Changes to a minibinder against an IDEAL domain-containing protein

The starting design was a 94-residue minibinder modelled against an IDEAL domain-containing protein from Bacillaceae.

Target sequence: MSDNQSFVTVGDWVTGHSINDELFTGFVEAVNAKLNTVKVYVTESDHKNTIGKTIETFQSKIKYFPPVEEQSRAHLLNLIDLSLMSGDKNWFLHLTEDLKVLDELEAASDSQYIPH

Starting binder: MDEFERARRRVRERSRRLAAEYGDAIADVARRRFSVAEVDGHRAFYVPLPDDLGRLLIAVVDPAGRPLVVLPVGVTVAPYIPPRRVTQLIRANQ

Co-folded model of the target and the binder:
């Protein structure tokens, strides 16, 4: 049992074990603070029948799955779309500069790709 | 019209197409009442696509459950979006 304050909220990515000790990764759909349980939509598991289902388990059986840093082109493009739908020009400009830097680094290191 | 506004128009149109295409998946998740953020009855949540490619959308719905925003956000691996950015998305599209 961990004493660390590990607060998960709806939308956090987590890894852990179900009440039946099934290993999973997924995102939090709900938190029940009275029961110290969470509901998680499972995207990966060692038990394939668990994938695609929402499970309930104790907070003590899960931990944050570390955030993926913004290093992929696909993730940057998705965030750019969010910035556009949010109407946030400053965030959009920051993200498009990050994308430019990523594209320059990949062009320098990937001699197989020839841009138009 | 400037490049930001031109790009914003394109993404809005894509969002409408995704809302039309995946309306049943969005409605299914909306019935479960979970959300990653909620502002004034407007809710945002992840929508796993049924196509087994592990694709995820984010959807914002109004209090009646009608989709206002639908965008891709990731594939099976934890797509991190800061919570304040989800709240910002809701507020901008109310």
């Amino acid at each position: 049992m961990s004493d660390n304050q590990s607060f998960v909220t709806v939308g956090d990515w987590v890894t852990g074990h179900s009440i039946n000790d099934e290993l999973f990764t997924g995102f939090v759909e709900a938190v029940n603070a009275k029961l110290n349980t969470v509901k998680v939509y499972v995207t990966e598991s060692d038990h394939k029948n668990t994938i695609g289902k929402t499970i309930e388990t104790f907070q003590s059986k899960i931990k944050y799955f570390p955030p993926v840093e913004e290093q992929s082109r696909a993730h940057l493009l998705n965030l750019i779309d969010l910035s556009l739908m949010s109407g946030d020009k400053n965030w959009f400009l920051h993200l498009t500069e990050d994308l430019k830097v990523l594209d320059e680094l990949e062009a320098a290191s990937d001699s197989q790709y020839i841009p138009h | 019209m400037d490049e930001f506004e031109r790009a914003r128009r394109r993404v809005r149109e894509r969002s409408r197409r995704l809302a039309a295409e995946y309306g049943d998946a969005i409605a299914d998740v909306a019935r479960r009442r979970f959300s990653v953020a909620e502002v004034d009855g407007h809710r945002a949540f992840y929508v796993p696509l049924p196509d087994d490619l592990g694709r995820l959308l984010i959807a914002v719905v109004d209090p009646a459950g009608r989709p206002l925003v639908v965008l891709p956000v990731g594939v099976t691996v934890a797509p991190y979006i800061p919570p304040r950015r989800v709240t910002q998305l809701i507020r901008a599209n109310q």

The binder lay across two surfaces. Its two helices met a helical region of the target around Leu84 and Met85, flanked by charged Asp81, Asp88 and Lys89. Its strands and loops covered the target's sheet around Gly11, Trp13, Phe27 and Glu29.

All structures and effects on binding came from computation, and none was measured. Each trial altered the parent sequence, meaning the best design so far, and only improvements were carried forward.

Trial 1 tested V69A, which was predicted to be beneficial. Val69, in the binder's fourth strand, had rested against target Met85, which alanine only grazed. Binder Arg8 and Gly74 gained hydrogen bonds to the target's Met85 backbone and Asn78, respectively, so the smaller side chain may have let its surroundings settle closer. V69A was kept.

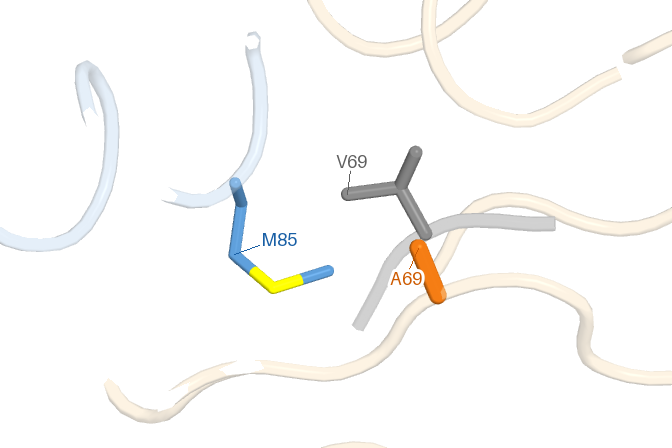
V69A beside target Met85, with the old side chain gray, the new one orange and the target's residues blue. In every panel, a dashed line is a polar contact in that particular model; some don't hold up in repeat predictions, and the text doesn't count them.

Trial 2 made two changes, A7I/L56Q, and predicted binding stayed about the same. In the first helix, isoleucine met target Leu84 as alanine had. In the third strand, glutamine gave up leucine's contact with target Thr43 and only brushed Trp13. Their separate effects remained unknown.

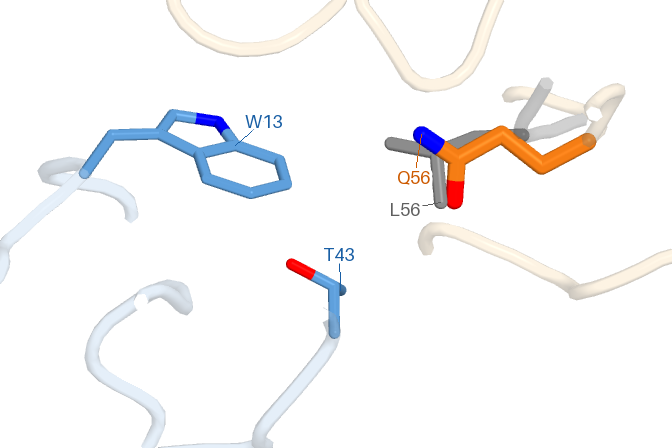
L56Q with target Trp13 and Thr43.

With V11A in trial 3, the modelled interaction was essentially undisturbed. This first-helix position still touched target Leu84 and Met85, suggesting that valine's extra carbons were dispensable.

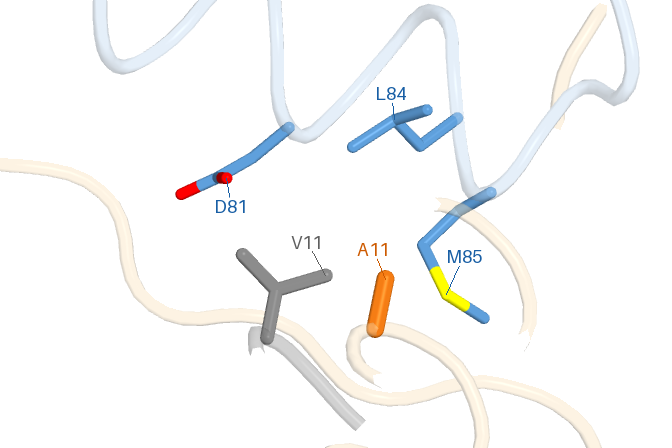
V11A with target Asp81, Leu84 and Met85.

In trial 4, V11R/P48Y was expected to bind about as well as the parent sequence. Arginine kept valine's contacts and added a salt bridge to target Asp81, while the loop tyrosine reached beyond target Tyr41 to Ile51 and Gly52. The added contacts brought no clear net benefit.

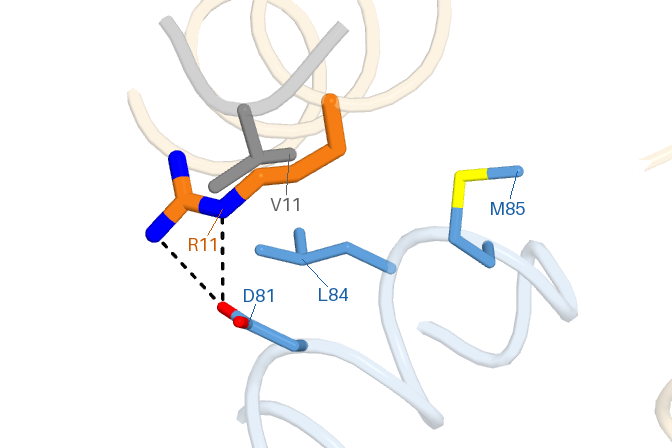
V11R with target Asp81, Leu84 and Met85.

The change in trial 5 was A30L, and the computed verdict was neutral. Neither side chain, late in the binder's first helix, made a lasting contact with the target.

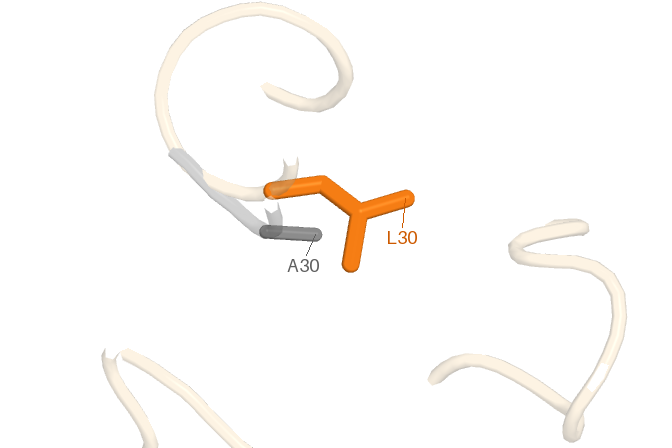
A30L, with the old binder overlaid on the new pose and no target residue near enough to draw.

Trial 6 evaluated F34P/Y80N, and the prediction was favorable. Both positions lay in loops. Proline met target Val10, where phenylalanine had lacked a steady partner in the parent sequence. Asparagine traded tyrosine's contacts with target Phe65, Pro67, Glu70 and His75 for packing against Val68 and a hydrogen bond to its backbone, a natural role for a short amide. Both changes were kept, though neither could be credited alone.

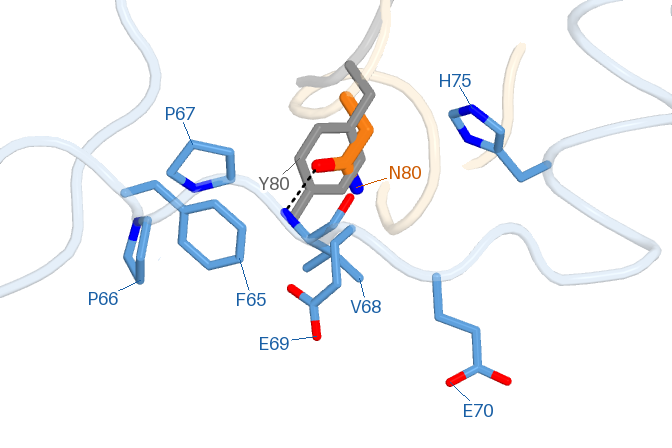
Y80N with target Phe65 through Glu70 and His75.

Trial 7 tested R33G/T87I, which was predicted to be detrimental. Glycine removed the salt bridge and packing between the binder's loop residue Arg33 and target Glu29. Position 87, in the second helix, had no steady contact either way. The lost charge pair was a plausible cause, but this trial did not isolate it.

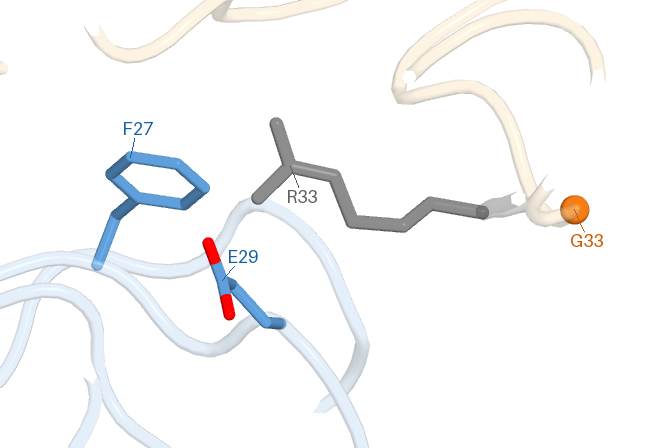
R33G with target Phe27 and Glu29.

Trial 8 made the single change R33Y, and predicted binding declined. Tyrosine scarcely reached target Glu29 and had no positive charge to offer it, which pointed more directly to the value of the salt bridge.

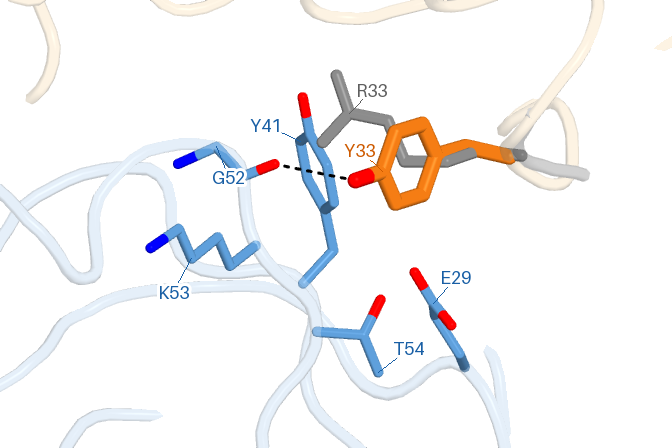
R33Y, with the old binder overlaid on the new pose, near target Glu29, Tyr41 and Thr54.

With F4Y in trial 9, the modelled interaction held roughly steady. The first-helix ring stayed against target Leu84, Lys89 and Phe92, and tyrosine added a hydrogen bond to the Gly87 backbone. Binder Arg8 lost its bond to the backbone of target Met85, perhaps cancelling that gain.

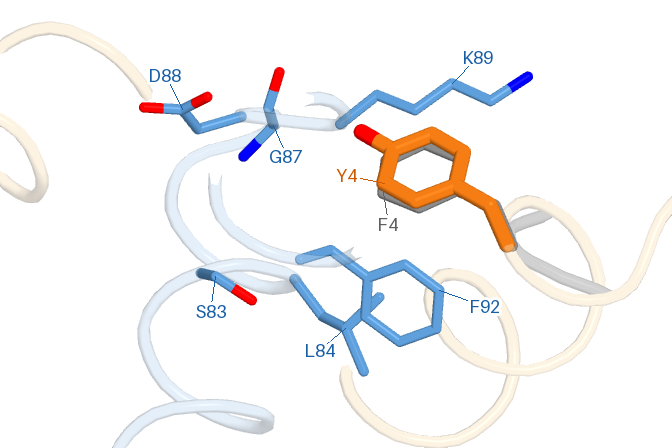
F4Y with target Leu84, Gly87, Lys89 and Phe92.

Trial 10 returned to V11A, which was expected to bind about as well as the updated parent sequence. Alanine again preserved the contacts with target Leu84 and Met85.

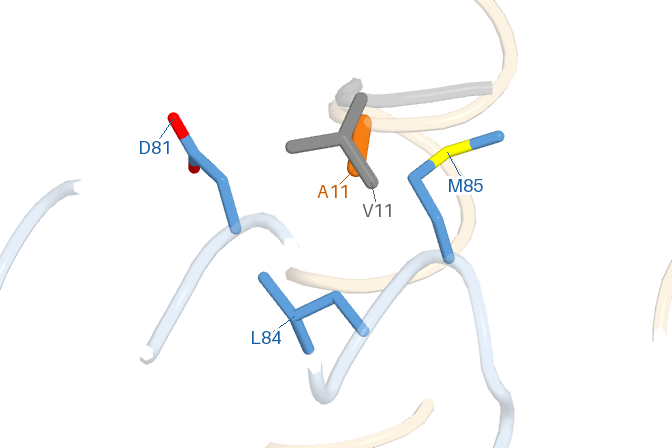
V11A beside target Asp81, Leu84 and Met85.

The change in trial 11 was P79I, computed to destabilize binding. Isoleucine lay against target Trp13 and Phe65 as proline had, but binder Tyr46 lost a hydrogen bond to Trp13, and binder Val73 and Val77 lost contact with target Asn78 and Ala74, respectively. Proline's rigid ring may have held this loop in a useful shape.

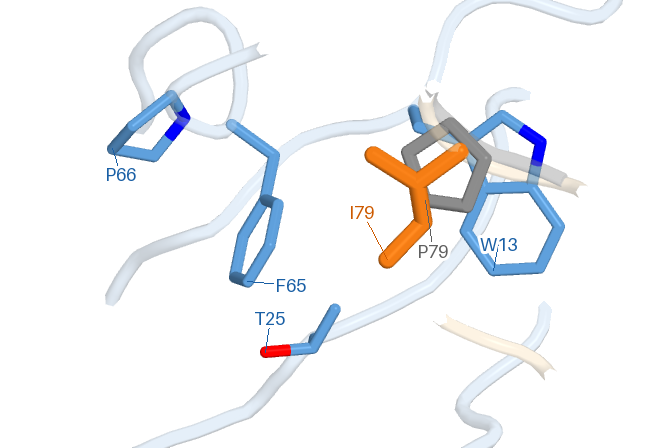
P79I with target Trp13, Thr25, Phe65 and Pro66.

Trial 12 evaluated S35V, and the prediction was unfavorable. The loop serine had hardly touched target Val10, whereas valine pressed against both Val10 and Gly11. Binder Tyr46 lost its own contact with Gly11, so the branched side chain may have disturbed neighboring packing.

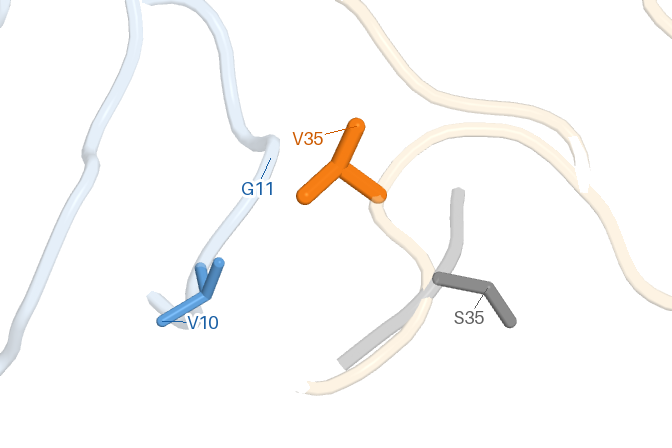
S35V, with the old binder overlaid on the new pose, beside target Val10 and Gly11.

Trial 13 tested R85V, and the computed effect was detrimental. In the binder's second helix, Arg85 had paired with target Asp88 and leaned on Trp91. Valine kept the tryptophan contact and added target Leu82, but this nonpolar packing apparently could not replace the salt bridge.

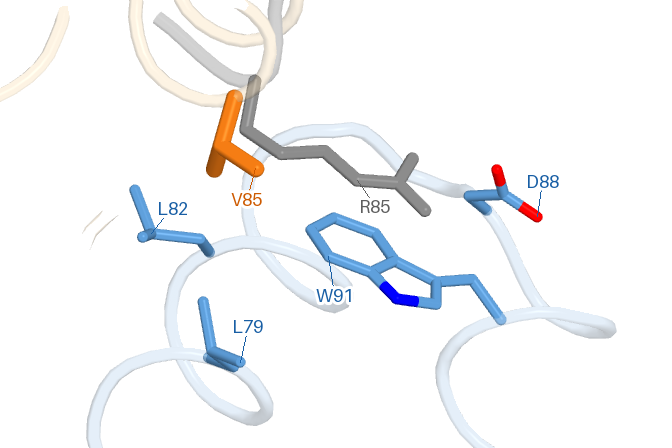
R85V with target Leu79, Leu82, Asp88 and Trp91.

Trial 14 introduced D2E, with little effect on predicted binding. Near the binder's amino terminus, either acid formed a salt bridge with target Lys89, so the extra length seemed unimportant.

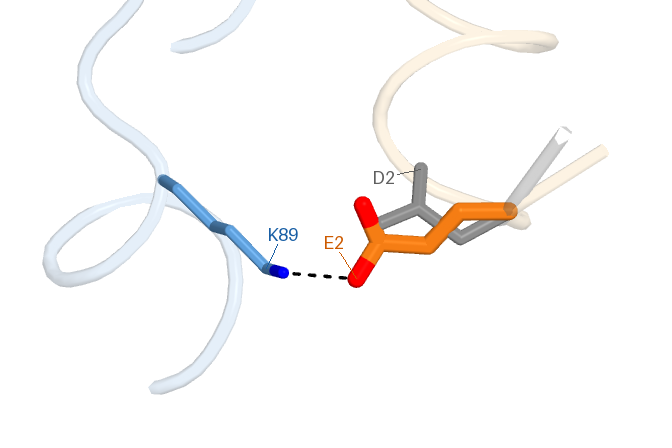
D2E with target Lys89.

With F4W in trial 15, the modelled interaction was largely unaffected. Tryptophan occupied the same target site as phenylalanine, between Leu84, Gly87, Asp88, Lys89 and Phe92. The larger ring was accommodated without evident advantage.

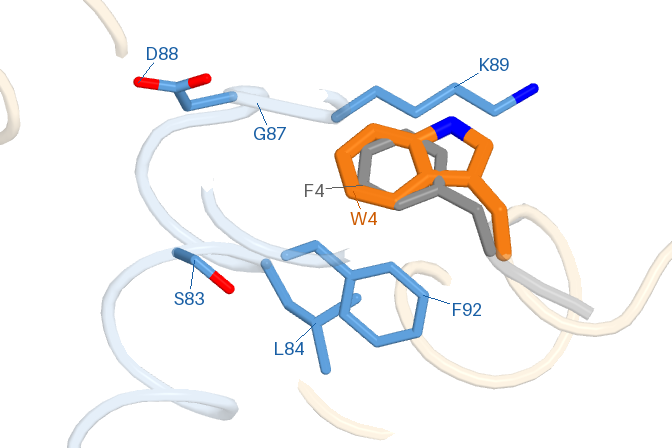
F4W with target Leu84, Gly87, Asp88, Lys89 and Phe92.

In trial 16, A30I was predicted to bind better than the parent sequence. Neither residue had a steady target partner, so the contacts did not explain the gain. Any effect within the binder presumably depended on side-chain shape or the intervening changes, since leucine here had been neutral. A30I was kept.

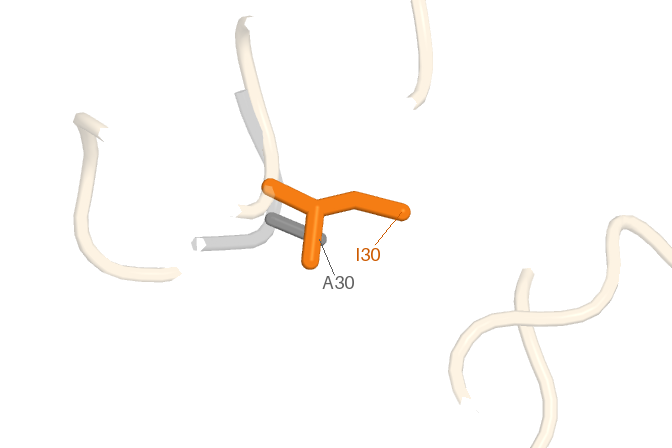
A30I, with no target residue near enough to draw.

Trial 17 applied R33Y to the new parent sequence, and the computed verdict was weaker binding. Tyrosine did rest against target Glu29 this time, but without the salt bridge, suggesting that contact alone was insufficient.

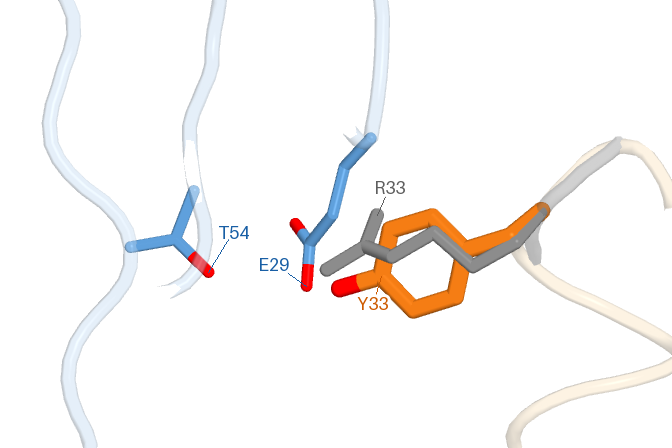
R33Y with target Glu29 and Thr54.

Trial 18 evaluated R33Y/L53P, and the prediction was unfavorable. The bridge to target Glu29 vanished again, and the loop proline only skimmed target Thr43 and Ile51, where leucine had packed against Ile51. Because R33Y had fared worse alone, proline's share was uncertain.

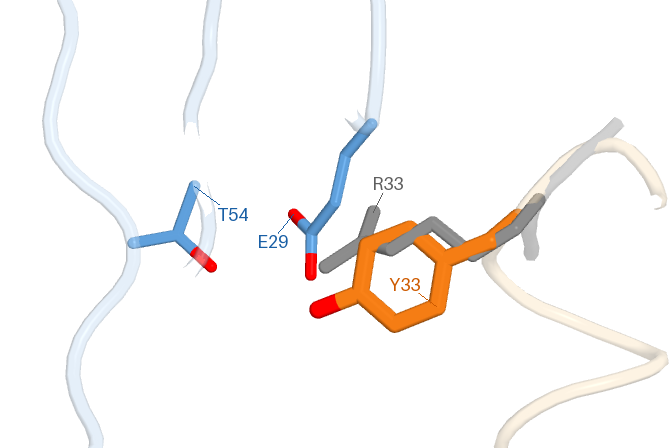
R33Y beside target Glu29 and Thr54.

Trial 19 tested Y46F, which was predicted to be inconsequential. The ring in the binder's second strand still covered target Gly11, Trp13 and Phe27, suggesting that the hydroxyl contributed little.

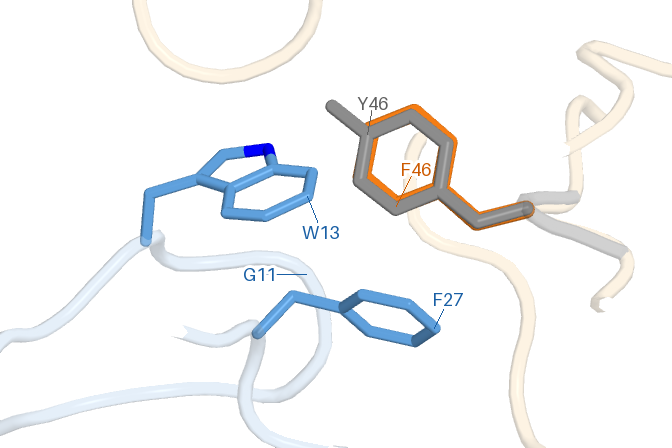
Y46F with target Gly11, Trp13 and Phe27.

The best design carried A30I/F34P/V69A/Y80N. It was predicted to bind far better than the start, with a confidently modelled interface.

Final binder: MDEFERARRRVRERSRRLAAEYGDAIADVIRRRPSVAEVDGHRAFYVPLPDDLGRLLIAVVDPAGRPLAVLPVGVTVAPNIPPRRVTQLIRANQ

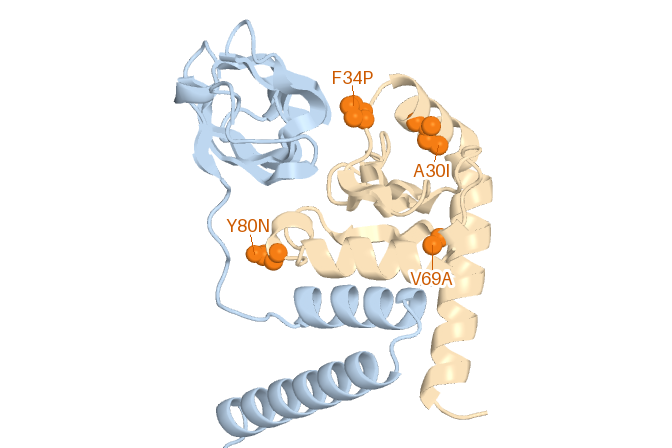
The final complex, with the target pale blue, the binder pale orange and side chains that differ from the start as orange spheres.

Taken together, the predictions favored nonpolar packing bordered by complementary charges. On the target's helical region, binder Phe4, Val11, Leu71 and Leu89 covered the patch formed by Leu82, Leu84, Met85 and Phe92. Binder position 4 accepted any of the three aromatic residues tried, position 11 tolerated alanine, and position 69 did better with alanine than valine. On the target's sheet, either tyrosine or phenylalanine served at binder position 46. Arginines at binder positions 33 and 85 were favored opposite target Glu29 and Asp88, while either acid at position 2 suited target Lys89.

In the binder's loops, the predictions favored Pro79 against target Trp13 and Phe65, along with the pair Pro34 and Asn80 facing target Val10 and Val68. They also favored binder Ile30, despite its lack of steady target contact. They weighed against giving up the salt bridges of binder Arg33 or Arg85, and against valine at position 35 or isoleucine at position 79, even where the new side chain kept or gained packing of its own.